Nanobody design against a Paragonimus dynein light chain

The starting design was a 126-residue nanobody with no reliably predicted position on its target, a dynein light chain from Paragonimus. All structures and binding outcomes here were computed, not measured.

Target sequence: MVTVDIRHTEMEDEMKTAAVDAATHASENFTTEKEMAAYIKSQFDKKFKPVWHCVAGRDFGSYVTHHGGHIIYFYIDDRAFLLFKTG

Starting nanobody: QVQLQESGGGLVQAGGSLRLSCAASGNIESIIAMGWYRQAPGKERELVASIFRFGSTNYADSVKGRFTISRDNAKNTVYLQMNSLKPEDTAVYYCAAPGPNIKRFNLGNPEDYAYWGQGTQVTVSS

Here is the predicted structure of the unmutated complex.
């Protein structure tokens, strides 16, 4: 069964839910992490104000500067997603 | 708080169909996924089907090909279409959702779900 694991976030519930939704959809519909990240970034730029950035992969570290309240780092099964806003 | 209300249960003959509905109300922005569990007398609750907000679905092996979960986001309602029903599908069916503050949840673990409906009885006669 699918496991969701939110490791770090500053997001409110609506935005957090949207991030997991977008990543779940991306995992089902694309085969490369680049395509998944592009989809998630695009959805967030459309639904929330730009500019968003997304990294998807299996084993990476990250440290980024972001707009306050606008970061989430989470897993869908064994794939990690980092999603954050600058600007 | 989130409230979940099931409807659509009843008595049906084997081979028949039923459609269950689960309406969600309250602070629904926190609902990342919704699912159907069932519990037969003397047995533990088991996952039947689940759906993420934008359509990823999961099914128990025992219902694959017979049951379809879907959602209407405008109505905040999840449906379970149950076809080719068998006597072993007889159970109380519960709608469930994880809570807003869960850092980790597995769709198949009922302990990871915070909100539960009161249940609707489905009885399949031979």

Residues are numbered sequentially along each chain, not by an antibody scheme. Edits are always in the nanobody, and each mutant was built on the best design so far and compared with it.

The first mutant, E29D/G108S, shortened an acidic residue in CDR1 and added a small polar side chain in CDR3. Neither original residue had contacts that could be assigned. In predicted binding, it roughly matched the starting design. It still had no settled pose, and the edits were dropped.

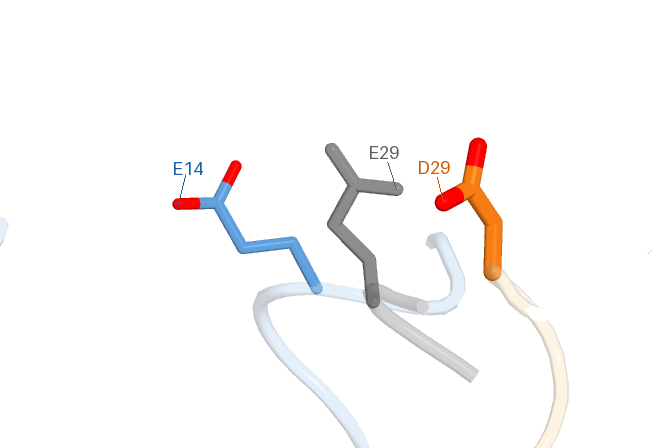
E29D near target E14, with the old side chain in gray, the new one in orange and the target in blue. Here and below, any dashes link polar atoms that lie close in one sampled model; only those that persist from model to model count as bonds in the text.

P100K/L107V changed two CDR3 residues that likewise had no known partners. With these edits the modelled interaction was reinforced, and both were carried forward. A pose emerged in which V107 packed against target M1 and formed a backbone-to-backbone hydrogen bond with target V2, while K100 grazed target D13 and K16. Valine favors extended backbones and may have helped CDR3 lie along the target's N-terminal strand, though removing the proline could also have mattered.

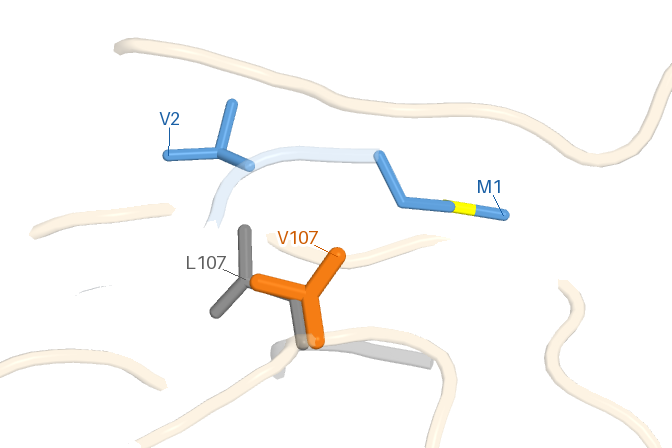
L107V with target M1 and V2.

S56A/N101S altered CDR2's S56, which hydrogen-bonded to target E28, and CDR3's N101, which brushed target D13 and K16. The mutant showed essentially no change in predicted affinity and was set aside. A56 only grazed target E28, and S101 only target D13. The serine's hydrogen bond was apparently worth little.

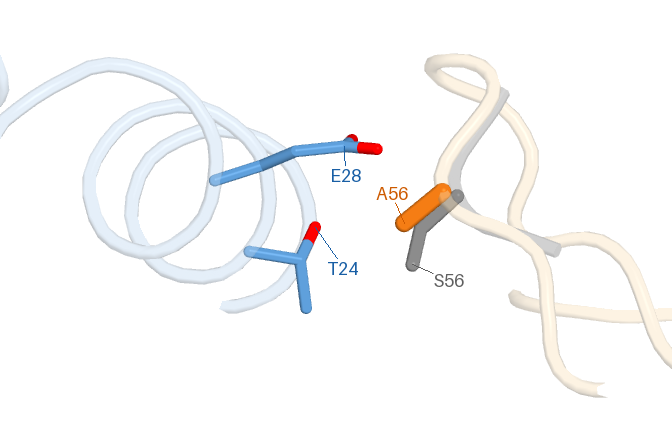
S56A with target T24 and E28.

In R53D/F105L, CDR2 lost an arginine that packed on target T17 and D21 and formed a salt bridge with the latter. CDR3 lost a phenylalanine whose backbone paired with target V4. The edits lowered predicted affinity sharply and were discarded. No dependable pose remained. An aspartate beside target D21 would plausibly be repelled, but F105L may have shared the blame.

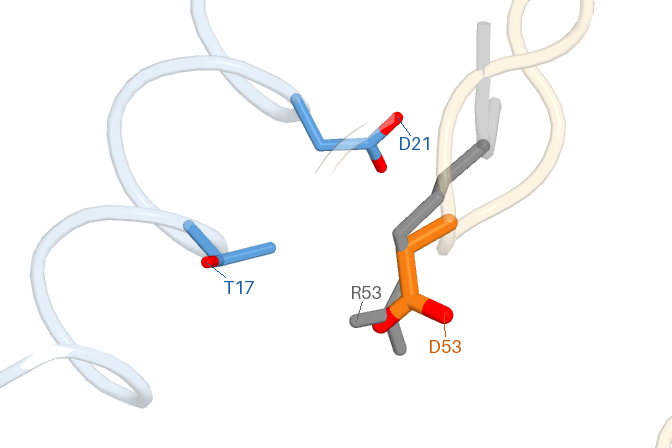
R53D with target T17 and D21.

F52Y/S56G/I102V came next. In CDR2, F52 lay against target V2, V4 and T24, and S56 bonded to target E28; in CDR3, I102 just reached target I6. According to the model, binding decreased greatly, and the mutant was not kept. Its placement became uncertain. The tyrosine hydroxyl may have suited the largely nonpolar patch poorly, or the glycine may have loosened the loop.

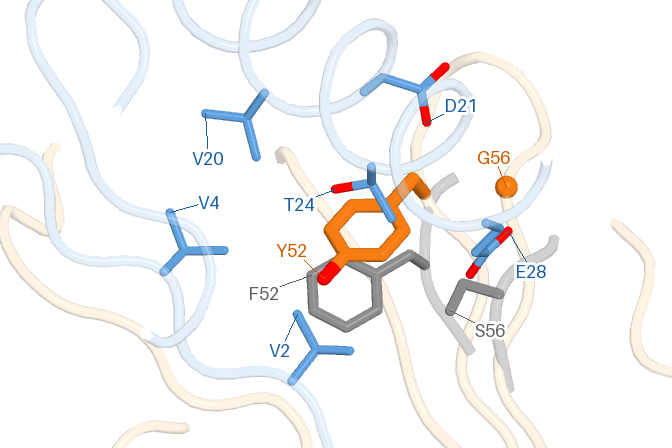
F52Y/S56G with target V2, V4, V20, D21, T24 and E28.

F54Y/S56A added a hydroxyl to the CDR2 ring resting on target D21 and H25, and again removed the serine's bond to target E28. The mutant about equalled the best design so far in predicted binding and was not adopted. Y54 kept the same partners, A56 packed on target E28, and nanobody N58 gained contact with target M1. The loop seemed to absorb both edits with little rearrangement.

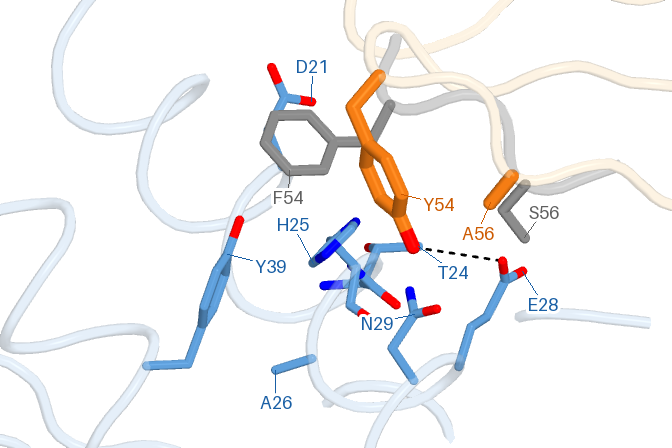
F54Y/S56A with target D21, T24, H25, E28 and neighboring residues.

S30R/R104M replaced CDR1's S30, which packed on target D13 and hydrogen-bonded through its backbone to target T17, and CDR3's R104, which lay on target T3. The predicted interaction was severely undermined, so neither edit stayed. The model could no longer place the nanobody with confidence. Arginine may have been too bulky at position 30, or the loss of positive charge near target D5 may have hurt.

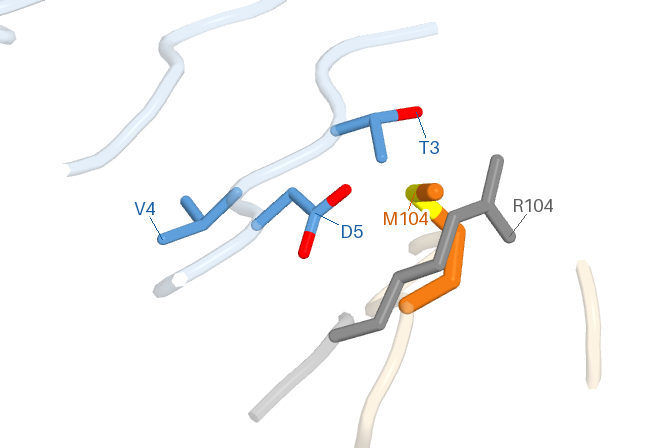
R104M, overlaid on the earlier design's pose, with target T3, V4 and D5.

F54I/R104G removed the ring on target D21 and H25 together with the side chain on target T3. This mutant showed a loss in predicted affinity and was dropped. It had no reliable pose. Glycine offers neither packing nor charge and tends to destabilize strands, which could explain the loss, although the isoleucine's part was not separated.

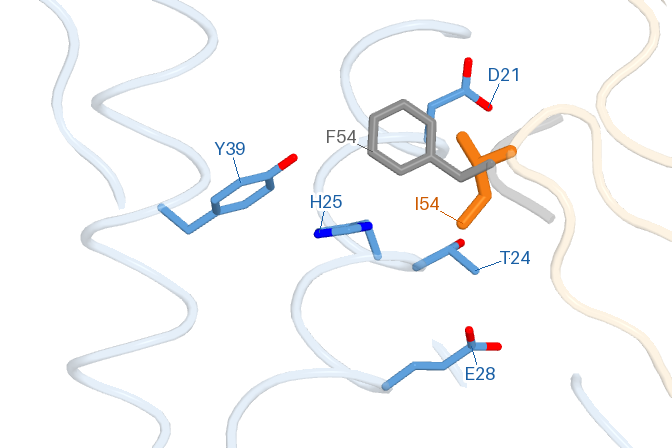
F54I with target D21, T24, H25, E28 and Y39.

F54Y/G55V/S56A changed three consecutive CDR2 residues: F54 on target D21 and H25, G55 with no steady contact, and S56 bonded to target E28. The edits raised predicted affinity, and all three were retained. The backbones of Y54, V55 and A56 now hydrogen-bonded to target D21. Y54 packed on target A18 and D21, V55 on target H25, and A56 on target T24 and H25, while nanobody F52 also reached target D21. Since F54Y/S56A alone had been neutral, G55V made the difference in this setting. It probably favored a loop shape that turned backbone NH groups toward the aspartate.

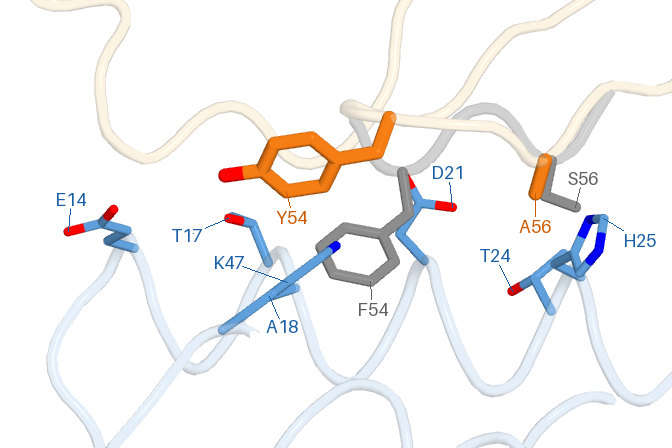
F54Y/S56A, with the old nanobody overlaid on the new pose, among target residues including A18, D21, T24 and H25.

F105V/G108Y returned to CDR3, where the backbone of F105 paired with target V4 and G108 skimmed target M1. In the model, binding decreased steeply, and the edits were rejected. V105 kept the backbone bond, and Y108 and N106 packed on target M1. However, V107 and framework L47 lost that methionine, and N106 lost its hydrogen bond to target T3. The tyrosine may have displaced existing contacts, or the F105 ring may have been supporting the loop.

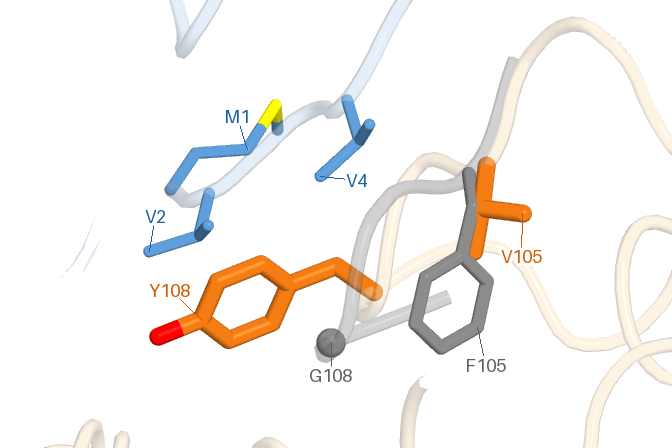
F105V/G108Y with target M1, V2 and V4.

R104K/N106S involved the same stretch. R104 by now packed on target T3 and D5 and formed a salt bridge with D5, and N106 hydrogen-bonded to target T3. Predicted binding was about level with the best design so far, which stayed unchanged. K104 kept the packing without the salt bridge, while S106 kept the hydrogen bond and added packing on target T3. A long, positive side chain at 104 seemed sufficient.

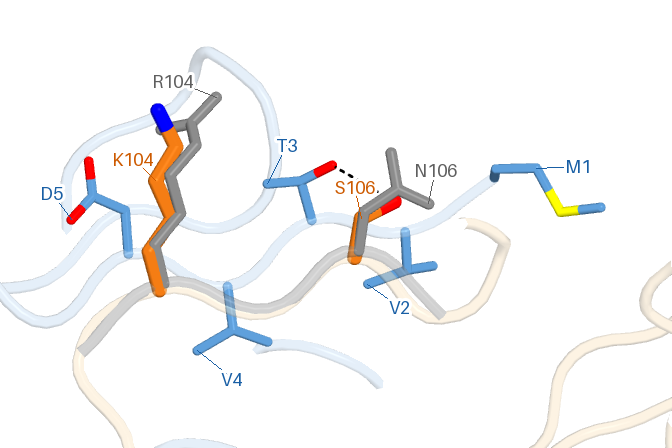
R104K/N106S with target M1 through D5.

V55F/R104G enlarged the valine that packed on target H25 and bonded through its backbone to target D21, and removed the arginine on target T3 and D5. The computed interaction was badly undermined, and the mutant was discarded. No clear pose survived. Glycine at 104 was again a suspect, and phenylalanine may also have crowded the target helix.

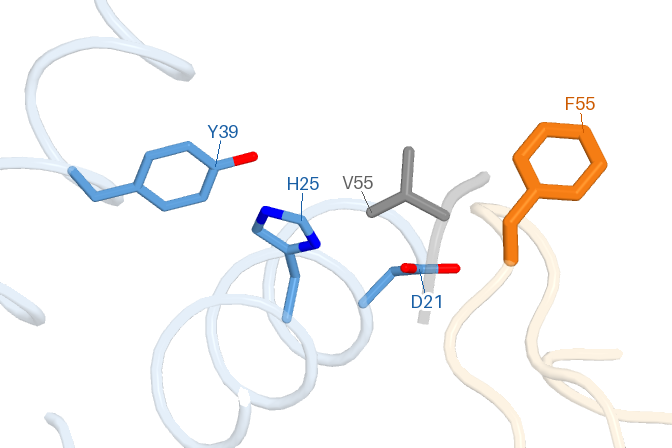
V55F with target D21, H25 and Y39.

F52M/Y54R/R104S replaced the ring on target V4, V20, D21 and T24, the ring on target A18 and D21, and the arginine paired with target D5. It showed a large loss in predicted affinity and went no further. The pose was again unresolved. Stripping large side chains of their native character in both loops probably cost too much packing, but no single edit could be blamed.

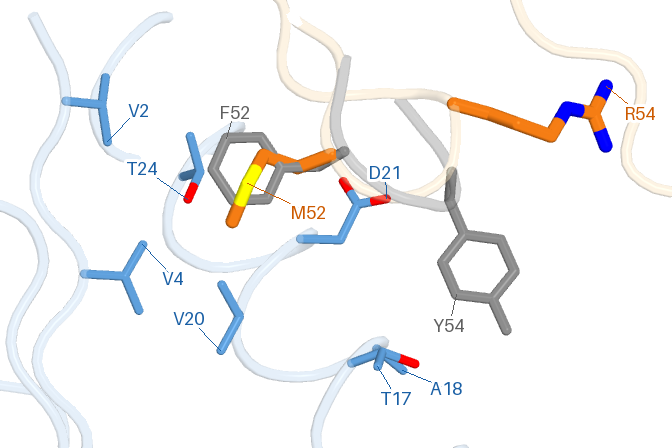
Y54R/F52M, overlaid on the earlier design's pose, with target residues including V4, A18, V20, D21 and T24.

F52M/Y54N/V55M replaced the same two rings, along with the valine on target H25, but left CDR3 intact. The edits lowered predicted affinity and were not kept. M52 only grazed target V4 and T24, and M55 had no steady partner. N54 hydrogen-bonded to target T24 and the backbone of target D21. Nanobody R53 and A56 gained packing on target D21 and E28 respectively, but A56 lost its bond to target D21 and its packing on target T24, and I32 left target T17. The new polar contacts apparently did not compensate for the disrupted grip on the helix.

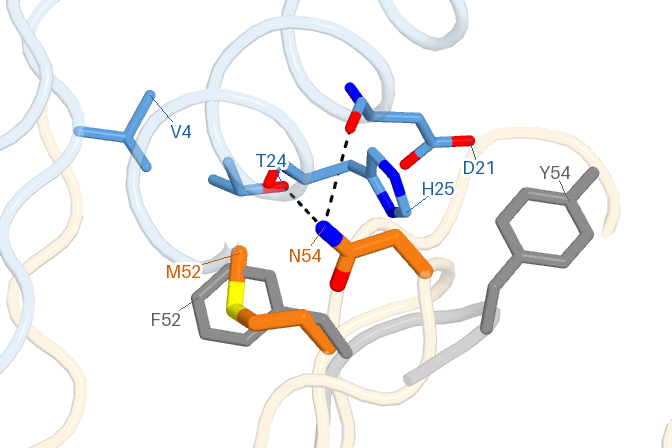
Y54N/F52M, with the old nanobody overlaid on the new pose, beside target V4, D21, T24 and H25.

I31Y/I32H/Y54N changed CDR1's I31, which brushed target T17, and I32, which packed on it, plus the tyrosine on target A18 and D21. The model indicated a large decrease in binding, and the edits were dropped. The nanobody had no trustworthy placement. Rings may have fitted poorly in CDR1, compounding the loss of the tyrosine.

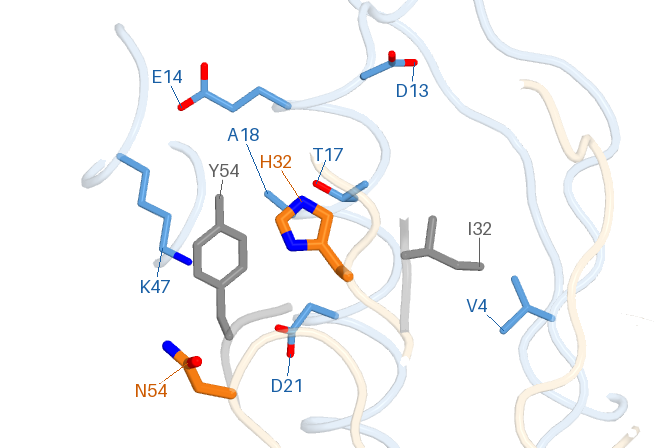
Y54N/I32H, overlaid on the earlier design's pose, with target residues including T17, A18 and D21.

R53T/N106S shortened two residues. R53 packed on target T17 and by this stage bonded to target D21 through its backbone, with no salt bridge; N106 bonded to target T3. The mutant outperformed the best design so far in predicted binding and replaced it. T53 lightly touched target T17 and D21, and S106 both bonded to and packed on target T3. N106S had been neutral alongside R104K, so R53T may have contributed, but neither was tried alone and the contacts explained little.

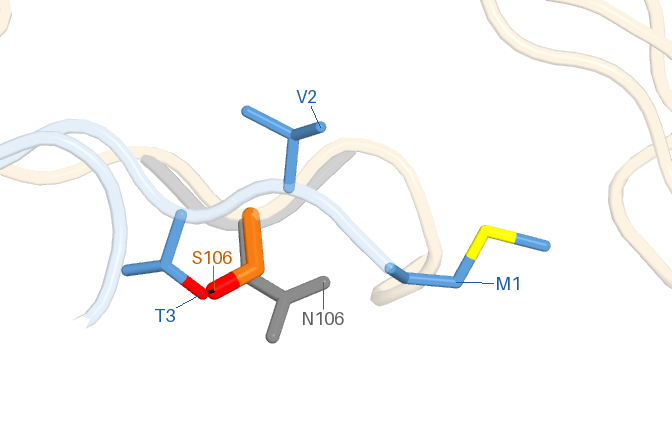
N106S with target M1, V2 and T3.

I32M/N58L edited CDR1's I32, on target T17, and CDR2's N58, which packed on target V2 and hydrogen-bonded to target E28. The predicted interaction was reinforced, and both edits were carried forward. M32 stayed on target T17, L58 packed on target V2 and E28, and nanobody F52 lost contact with target V4. Leucine may have covered the nonpolar valine well enough to outweigh the lost hydrogen bond, though the methionine could also have helped.

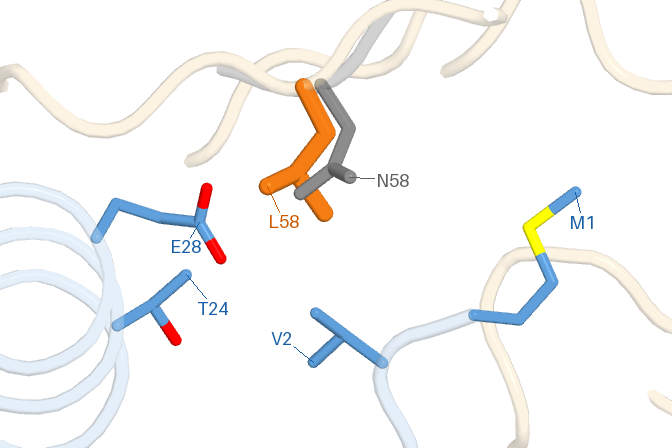
N58L with target M1, V2, T24 and E28.

F52Y/V55L slightly enlarged the ring on target V20, D21 and T24 and the valine that lay on target H25 and bonded to target D21. The mutant showed a large loss in predicted affinity and was rejected. Both residues kept their contacts, Y54 gained target T17, and A56 stopped packing on target D21. These small shifts did not account for the result, though a buried hydroxyl at 52 would fit both mutants containing F52Y.

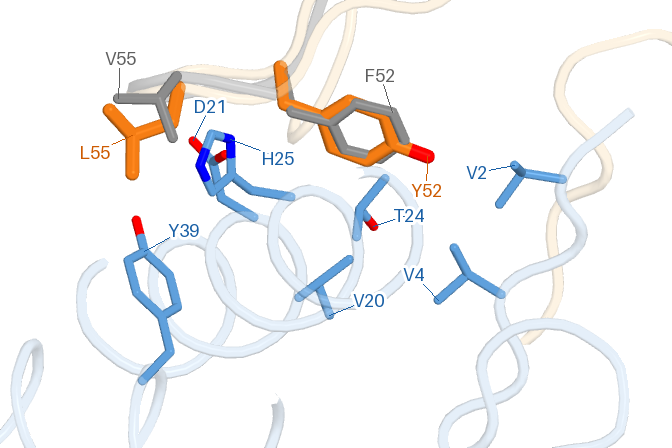
F52Y/V55L with target residues including V20, D21, T24 and H25.

The best design overall carried I32M/R53T/F54Y/G55V/S56A/N58L/P100K/N106S/L107V. Its predicted binding was far better than that of the start, and its interface was modelled with confidence.

Final nanobody: QVQLQESGGGLVQAGGSLRLSCAASGNIESIMAMGWYRQAPGKERELVASIFTYVATLYADSVKGRFTISRDNAKNTVYLQMNSLKPEDTAVYYCAAPGKNIKRFSVGNPEDYAYWGQGTQVTVSS

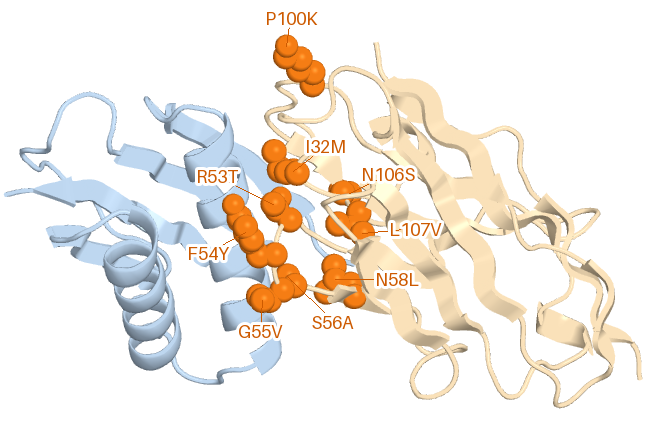
The final complex, with the target in pale blue, the nanobody in pale orange and side chains that differ from the start as orange spheres.

On this target, the predictions favored a binder that gripped both the N-terminal strand and the adjacent helix. Along the strand, the backbones of nanobody K103, F105 and V107 paired with target I6, V4 and V2. The preferred side chains were a long, positive one at 104 for target D5, a small hydrogen-bonding one at 106 for target T3, and valine at 107, with framework L47 covering target M1. On the helix, the backbone of nanobody residues 53 to 56 gathered around target D21. This went with phenylalanine at 52, threonine at 53, an aromatic ring at 54, valine at 55 and alanine at 56. Nonpolar L58 covered target V2 and E28, while M32 and S30 met target T17 and D13.

The predictions disfavored mutants that replaced F52 or F105, removed the ring at 54 or the charge at 104, put an acid at 53, enlarged V55, or added much bulk at 30, 31 or 108. Those edits always came with others, so each warning is an inference. Hydrogen bonds to target E28 appeared dispensable.